# Tuning a minibinder against human Protocadherin Fat 4

The target was a cadherin domain of human Protocadherin Fat 4.

Target sequence: FLSPKLTYIPENTPIDTVVFKAQATDPDSGPNSYIEYTLLNPLGNKFSIGTIDGEVRLTGELDREEVSNYTLTVVATDKGQPSLSSSTEVVVMVLDINDNNPIF

Starting binder: SPKITISNVGFYYAMKAMIQQAKKKVKNRKDREILEKLEKALEEFKKNVADSDDDEAREKAMKEIMKIFKEILKRAKG

Here is the predicted structure of the unmutated complex.
């Protein structure tokens, strides 16, 4: 069993905060090792990823009352010949900063 | 095939920003000192715990930081 990676942000995290960073390497890369990052489903533009730097940023407002976590799939593509891809899932957990349930 | 690793930086960046803002607003000297200690605890979390494979240790550290910060916010609102 592989569990998805968990990461956490408070519910009032500011827009443009880096939520997590993906870093991919390919030990069998040719002379033009070049990796691009994408998100398969950016969830209505709530998240974005830097194509080159792999930084996933919050780009839409969080609504913890309706959604307490988000699942993102990061794809890293080595643009060599042949082009090869890998993916991983990251679950972004939204932490409650302002109510009576202090821990989660 | 590419090998992907994930760095968990969002809690650190968000909490650092919120602690800095609280330091500007909170006037009680003991709470300001607690905020300074909390900032140091957050730096230690980033160094040692944030990217560890020990999910329980990571969650426990985040819960403790959040608990202390919420208590300060509650007092500042009174």

Every structure and binding outcome here came from computation, not from experiment.

## Round 1

According to the prediction, the N8→R + F11→Y + M18→V variant bound worse than the starting design. Binder Y11 lost phenylalanine's backbone hydrogen bond to target Y8 and its packing on target L95, while the shorter V18 no longer packed on target P10. Binder R8 traded a hydrogen bond with target T7 for one with the L6 backbone. The mutations were dropped.

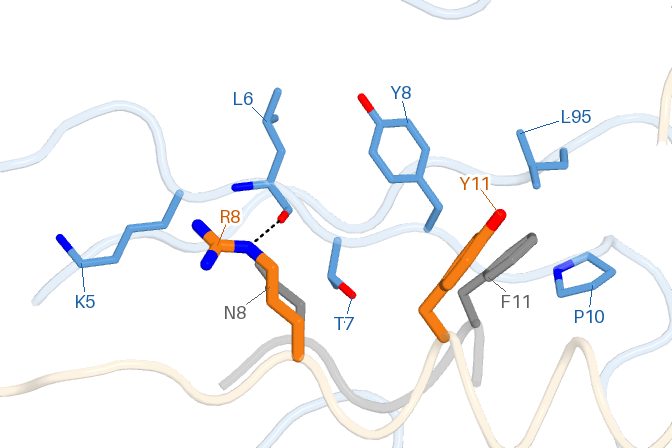
N8→R and F11→Y near target T7, Y8 and L95, with old side chains gray, new ones orange and target residues blue. These views use one predicted model apiece and draw its polar contacts as dashes; only those that persist from model to model count as bonds in the text.

## Round 2

S1→R + R58→K + K70→E, compared with the working design, was predicted to preserve affinity and was not adopted. Binder R1 made backbone hydrogen bonds to target D26 and D28, but E70, in helix 3, gave up lysine's contacts with target D96 and I97. Gain and loss may have cancelled.

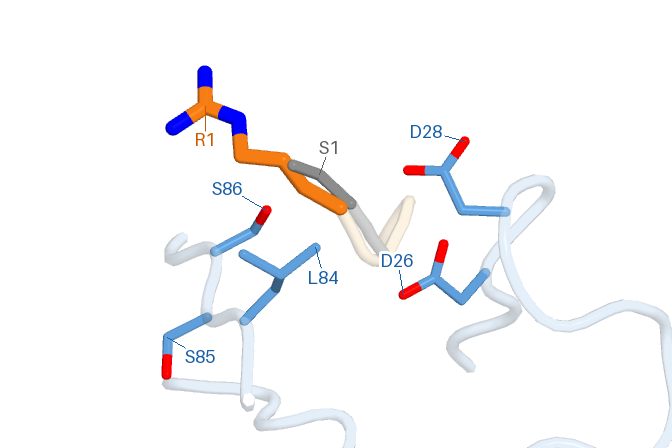
S1→R near target D26 and D28.

## Round 3

The A17→P + E59→R + K70→R variant, modelled with the target, seemed a stronger binder and became the working design. Binder R59 packed on target Y8 where glutamate had hydrogen-bonded, R70 kept lysine's contacts with target D96 and I97, and P17 made no lasting contact. Added positive charge may have suited this acidic end of the target, though the contacts explained little.

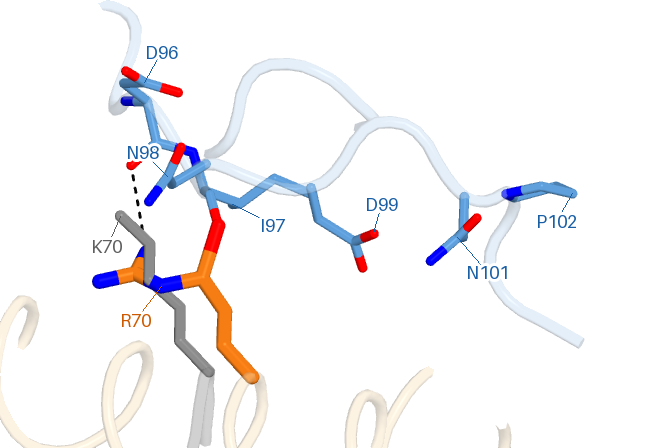
K70→R near target D96, I97 and D99.

## Round 4

Carrying A14→G + M18→L + M62→I, the binder improved in predicted binding, and all three mutations were kept. In helix 1, L18 reached target P10 and I97 as well as N12, which methionine had already touched. Binder G14 largely withdrew from target P10 and T13, and I62 still rested on target Y8. Leucine's broader packing was a plausible, untested explanation.

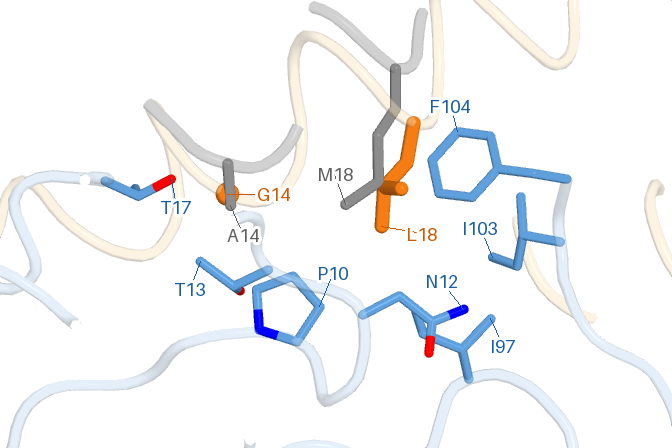
M18→L and A14→G near target P10, N12, T13 and I97.

## Round 5

The prediction had S1→Y + F11→L + Y13→T binding far worse than the working design, which stayed. Binder Y1 added packing on target L84, but L11 shifted from target L95 to P10, and T13 swapped packing on target V18 for a backbone contact. Removing two aromatic rings may have unsettled helix 1, since binder L18 also left target P10.

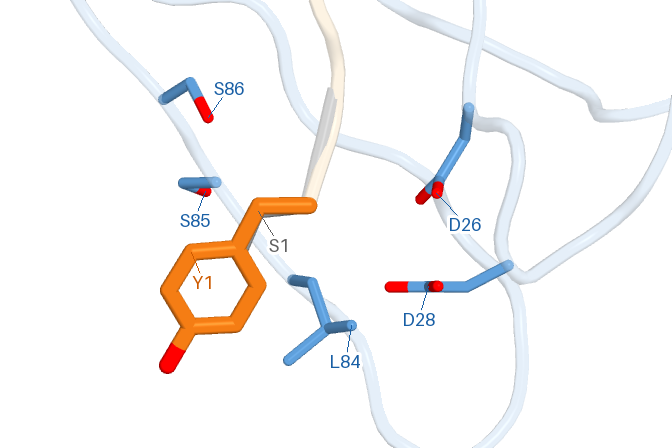
S1→Y near target D26, D28 and L84.

## Round 6

P2→Q + T5→D + K25→P was predicted to leave affinity about the same and was set aside. Binder Q2 replaced proline's packing around target I35, A76 and L84 with hydrogen bonds to L84 and S86. In the binder's strand, D5 kept the backbone pairing with target Q23, which needs no particular side chain.

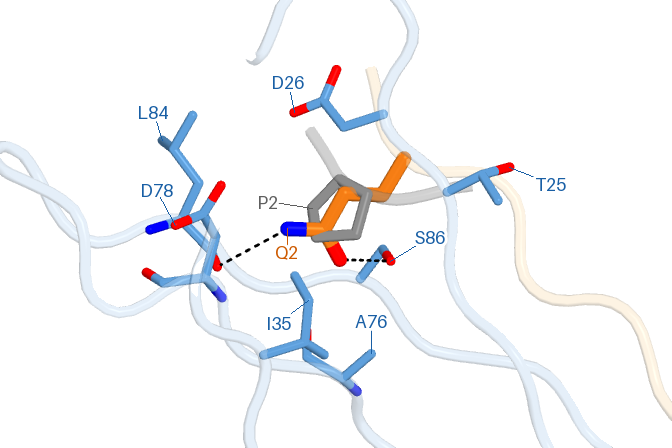
P2→Q near target I35, A76, L84 and S86.

## Round 7

In the model, F11→W + R58→H + R70→Y appeared to make a weaker binder and was discarded. Binder W11 spread over target Y8, I9 and P10 while retaining L95, but binder M66 lost that leucine. Binder Y70 exchanged arginine's hydrogen bond to the target D96 backbone for packing on N101. Larger rings may have crowded this region.

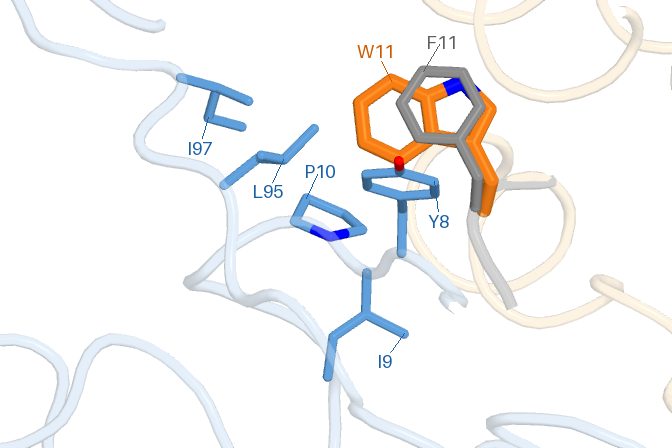
F11→W near target Y8, I9, P10 and L95.

## Round 8

With F69→Y + I72→L + G78→Q, predicted binding was essentially unchanged, so the working design stood. Binder Y69 only grazed target I97, where phenylalanine had packed, suggesting that this contact mattered little. The other two positions stayed clear of the target.

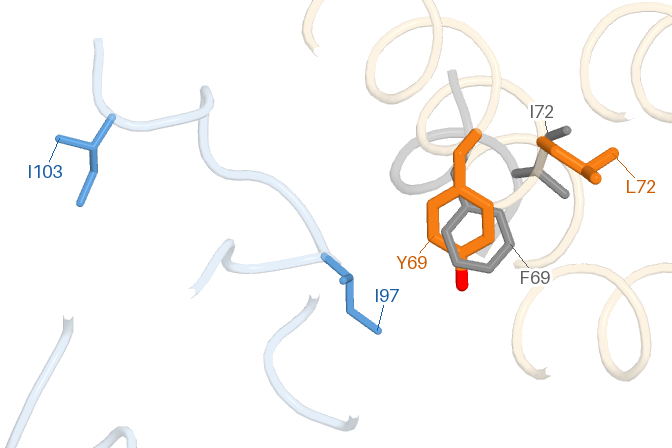
F69→Y and I72→L near target I97 and I103.

## Round 9

According to the prediction, S1→E + K3→D + Y13→S bound worse than the working design and was rejected. Binder E1 lost the backbone hydrogen bonds to target D26 and D28, perhaps through repulsion between acids. Binder D3 still paired with target T25, while S13 hardly reached target V18, where tyrosine had packed.

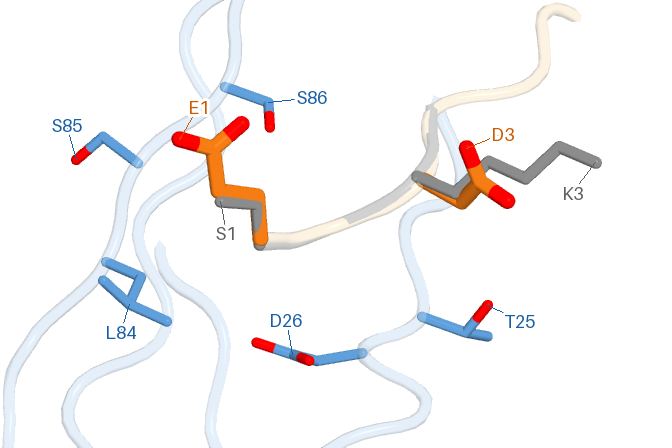
S1→E and K3→D near target T25 and D26.

## Round 10

K3→Y + I6→E + Q21→Y was predicted to reduce affinity sharply and was dropped. Binder E6 formed a salt bridge with target K5 but lost A22 and put a charge against the nonpolar F20 and V90. Shielding that charge from water probably cost more than the bridge returned. Binder Y3 and Y21 gained packing on target P27 and F104, respectively.

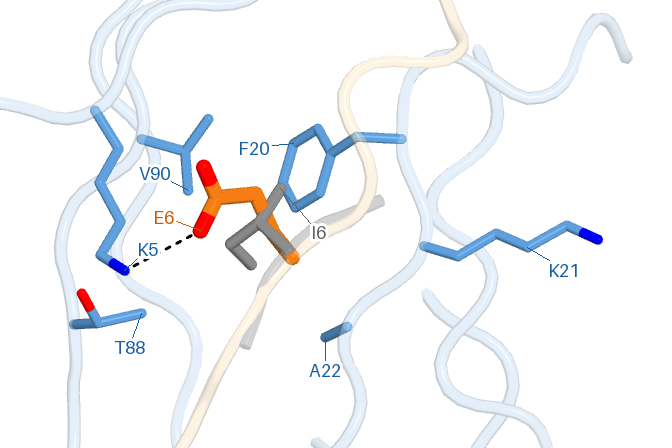
I6→E near target K5, F20, A22 and V90.

## Round 11

The modelled T5→V + I6→L + F11→V variant seemed no different as a binder and was not retained. Binder L6 kept isoleucine's contacts with target K5, F20, A22 and V90, as suits a similar hydrophobic side chain. Binder V5 and V11 held their backbone bonds to target Q23 and Y8, respectively. Packing between binder position 11 and target L95 vanished, so it appeared dispensable here.

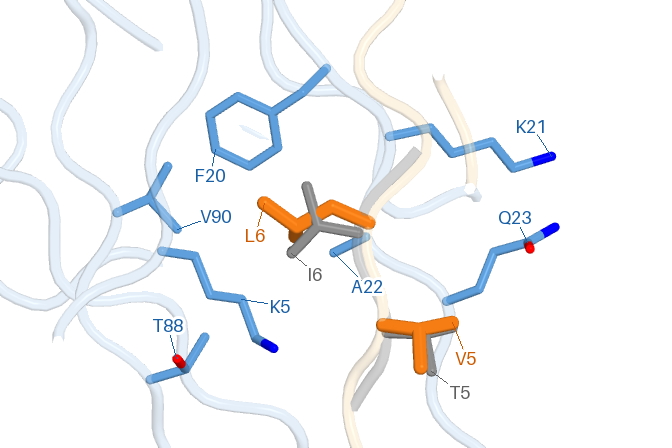
I6→L and T5→V near target F20, A22, Q23 and V90.

## Round 12

Carrying P17→K + M66→R + R70→F, the binder was impaired in predicted binding, and the mutations were discarded. Binder K17 gained a hydrogen bond to target T17. Binder F70 moved to target N98, and R66 took over the bond to the target D96 backbone. However, R66 also placed a charge beside target L95 and I97, which may have favored methionine.

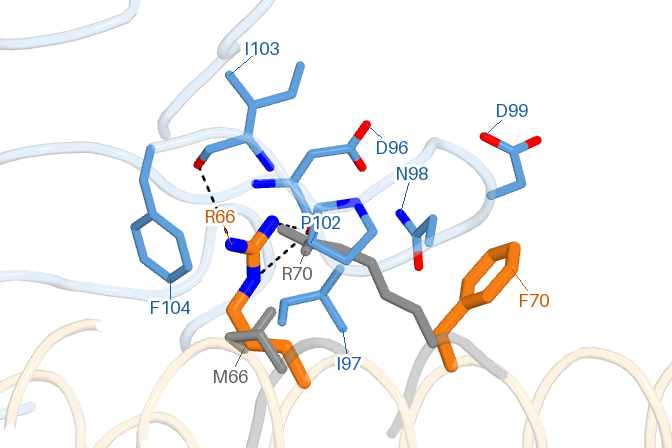
M66→R and R70→F near target D96, I97 and N98.

## Round 13

The prediction put D53→E + I62→M + R70→W far below the working design, which remained. Binder W70 left the target D96 backbone for N98, D99 and N100, M62 still lay on target Y8, and E53 made no steady contact. Once again, an aromatic residue at binder position 70 accompanied a loss, hinting at a poor fit with this polar loop.

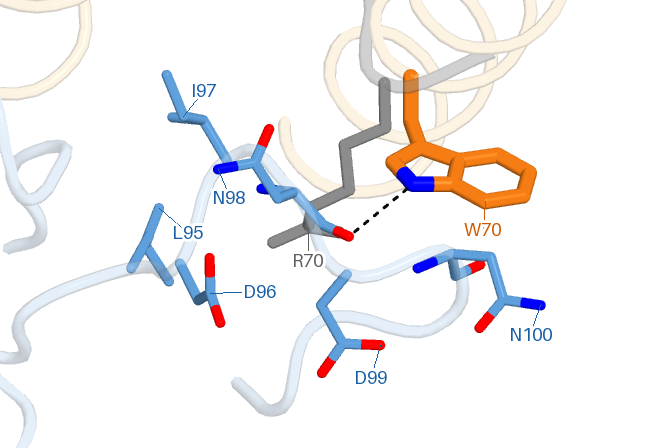
R70→W near target D96, N98, D99 and N100.

## Round 14

K3→Y + T5→V + I62→F was predicted to weaken binding greatly and was rejected. Binder Y3 and V5 stayed paired with target T25 and Q23, and F62 packed on target Y8, so their contacts did not explain the drop. Round 11 had tolerated V5, which pointed tentatively to the two new rings.

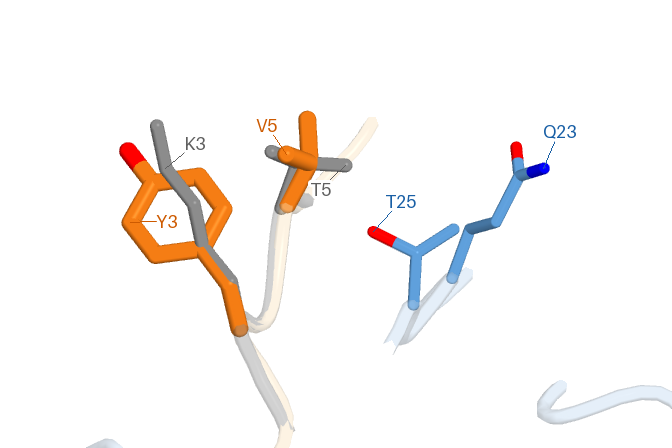
T5→V and K3→Y near target Q23 and T25.

## Round 15

Modelled with the target, G10→S + L18→T + R59→G seemed a far weaker binder and was dropped. Its position on the target was too uncertain to assign contacts. Binder G10 had bonded to the target V19 backbone at the start of helix 1, where a side chain might not fit. Losing binder L18's packing on target P10, N12 and I97 could also have contributed.

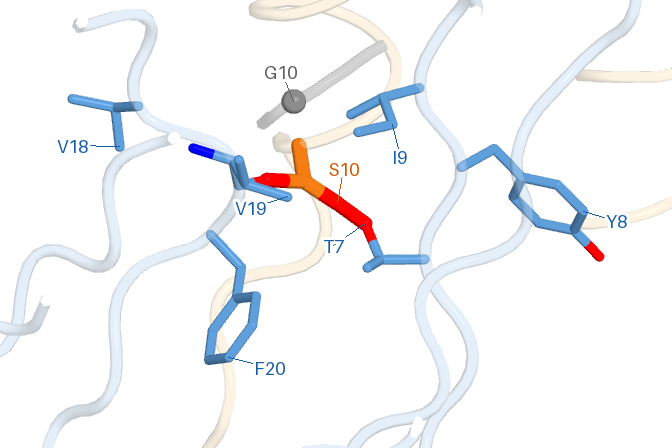
G10→S near target V18, V19 and F20.

## Round 16

With N8→T + F69→S + G78→S, predicted binding stayed about level, and nothing was carried forward. Binder T8 packed on target T7 instead of hydrogen-bonding to it. Binder S69 scarcely met target I97, again suggesting that the phenylalanine was not essential.

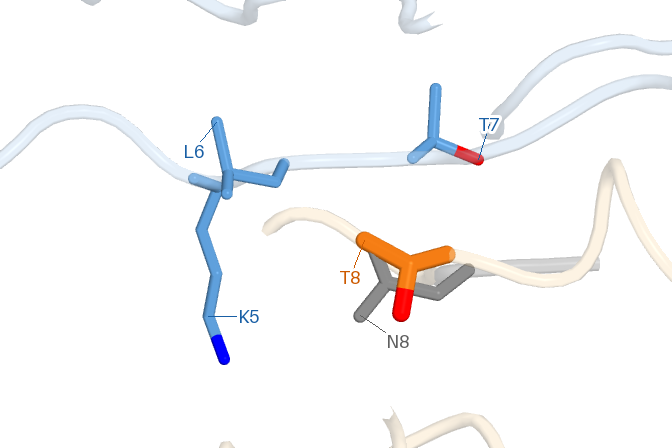
N8→T near target K5, L6 and T7.

## Round 17

According to the prediction, V9→Q + Q20→R + K63→E bound better, and it became the working design. In the loop after the binder's strand, Q9 kept valine's packing on target F20, exchanged K21 for V18 and added a backbone hydrogen bond to V19. This may have extended the strand pairing. Binder R20 and E63 made no stable contacts, although indirect effects remained possible.

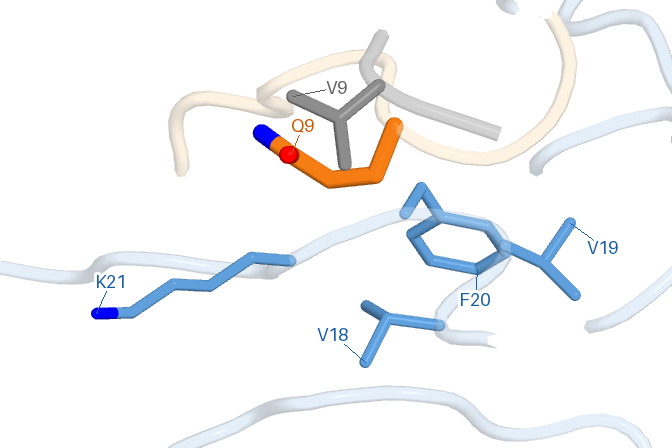
V9→Q near target V18, V19, F20 and K21.

## Round 18

S7→N + K23→E + L73→K was predicted to reduce affinity substantially and was discarded. Binder N7 kept serine's backbone pairing with target K21 and added packing there, but nearby binder Q9 lost target V18, V19 and F20. The larger residue may have displaced that loop. Binder E23 and K73 had little or no target contact.

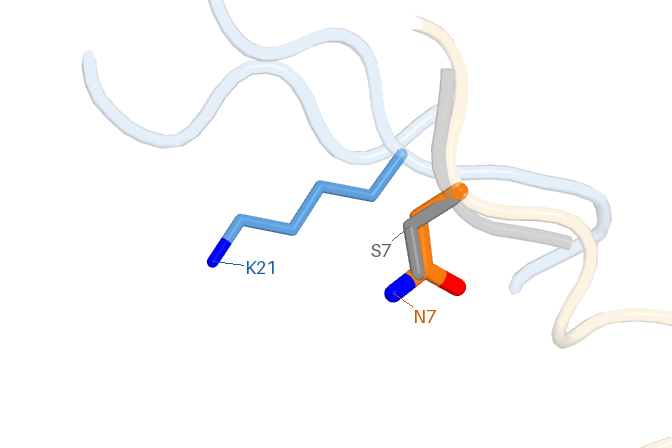
S7→N beside target K21.

## What the predictions favor

The best design combined the mutations of rounds 3, 4 and 17. Its modelled interface was confident, and it was predicted to bind far better than the start.

Final binder: SPKITISNQGFYYGMKPLIRQAKKKVKNRKDREILEKLEKALEEFKKNVADSDDDEARRKAIEEIMKIFREILKRAKG

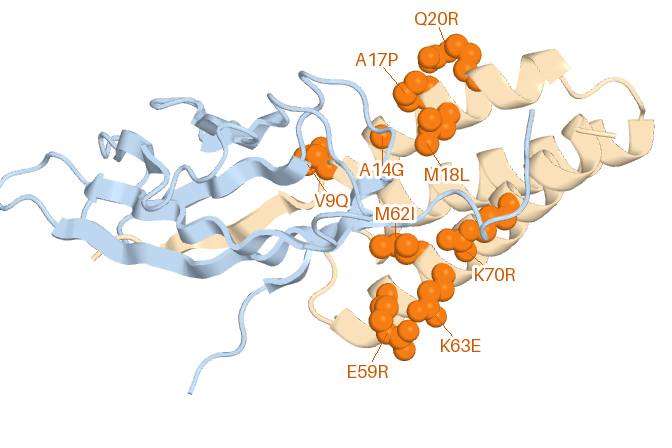
The final complex, with the target pale blue, the binder pale orange and side chains that differ from the start as orange spheres.

The predictions favored a binder strand whose positions 3, 5 and 7 paired with the backbone of target T25, Q23 and K21, continued by Q9 and G10 against target V19. Hydrophobic side chains filled in alongside: binder I4 on target A76 and T88, and isoleucine or leucine at position 6 on target F20, A22 and V90.

In the binder's helices, the favored arrangement placed F11 and I62 on target Y8, L18 on target P10, M66 on target L95 and I97, and R70 at the target D96 backbone. Binder positions 2, 5 and 69 appeared tolerant.

Because mutations came in groups, the warnings remain inferences. The predictions argued against charge at binder positions 6 and 66, aromatic rings at 3, 62 and 70, larger rings at 11, small replacements for Y13 or L18, and extra bulk at 7 or 10.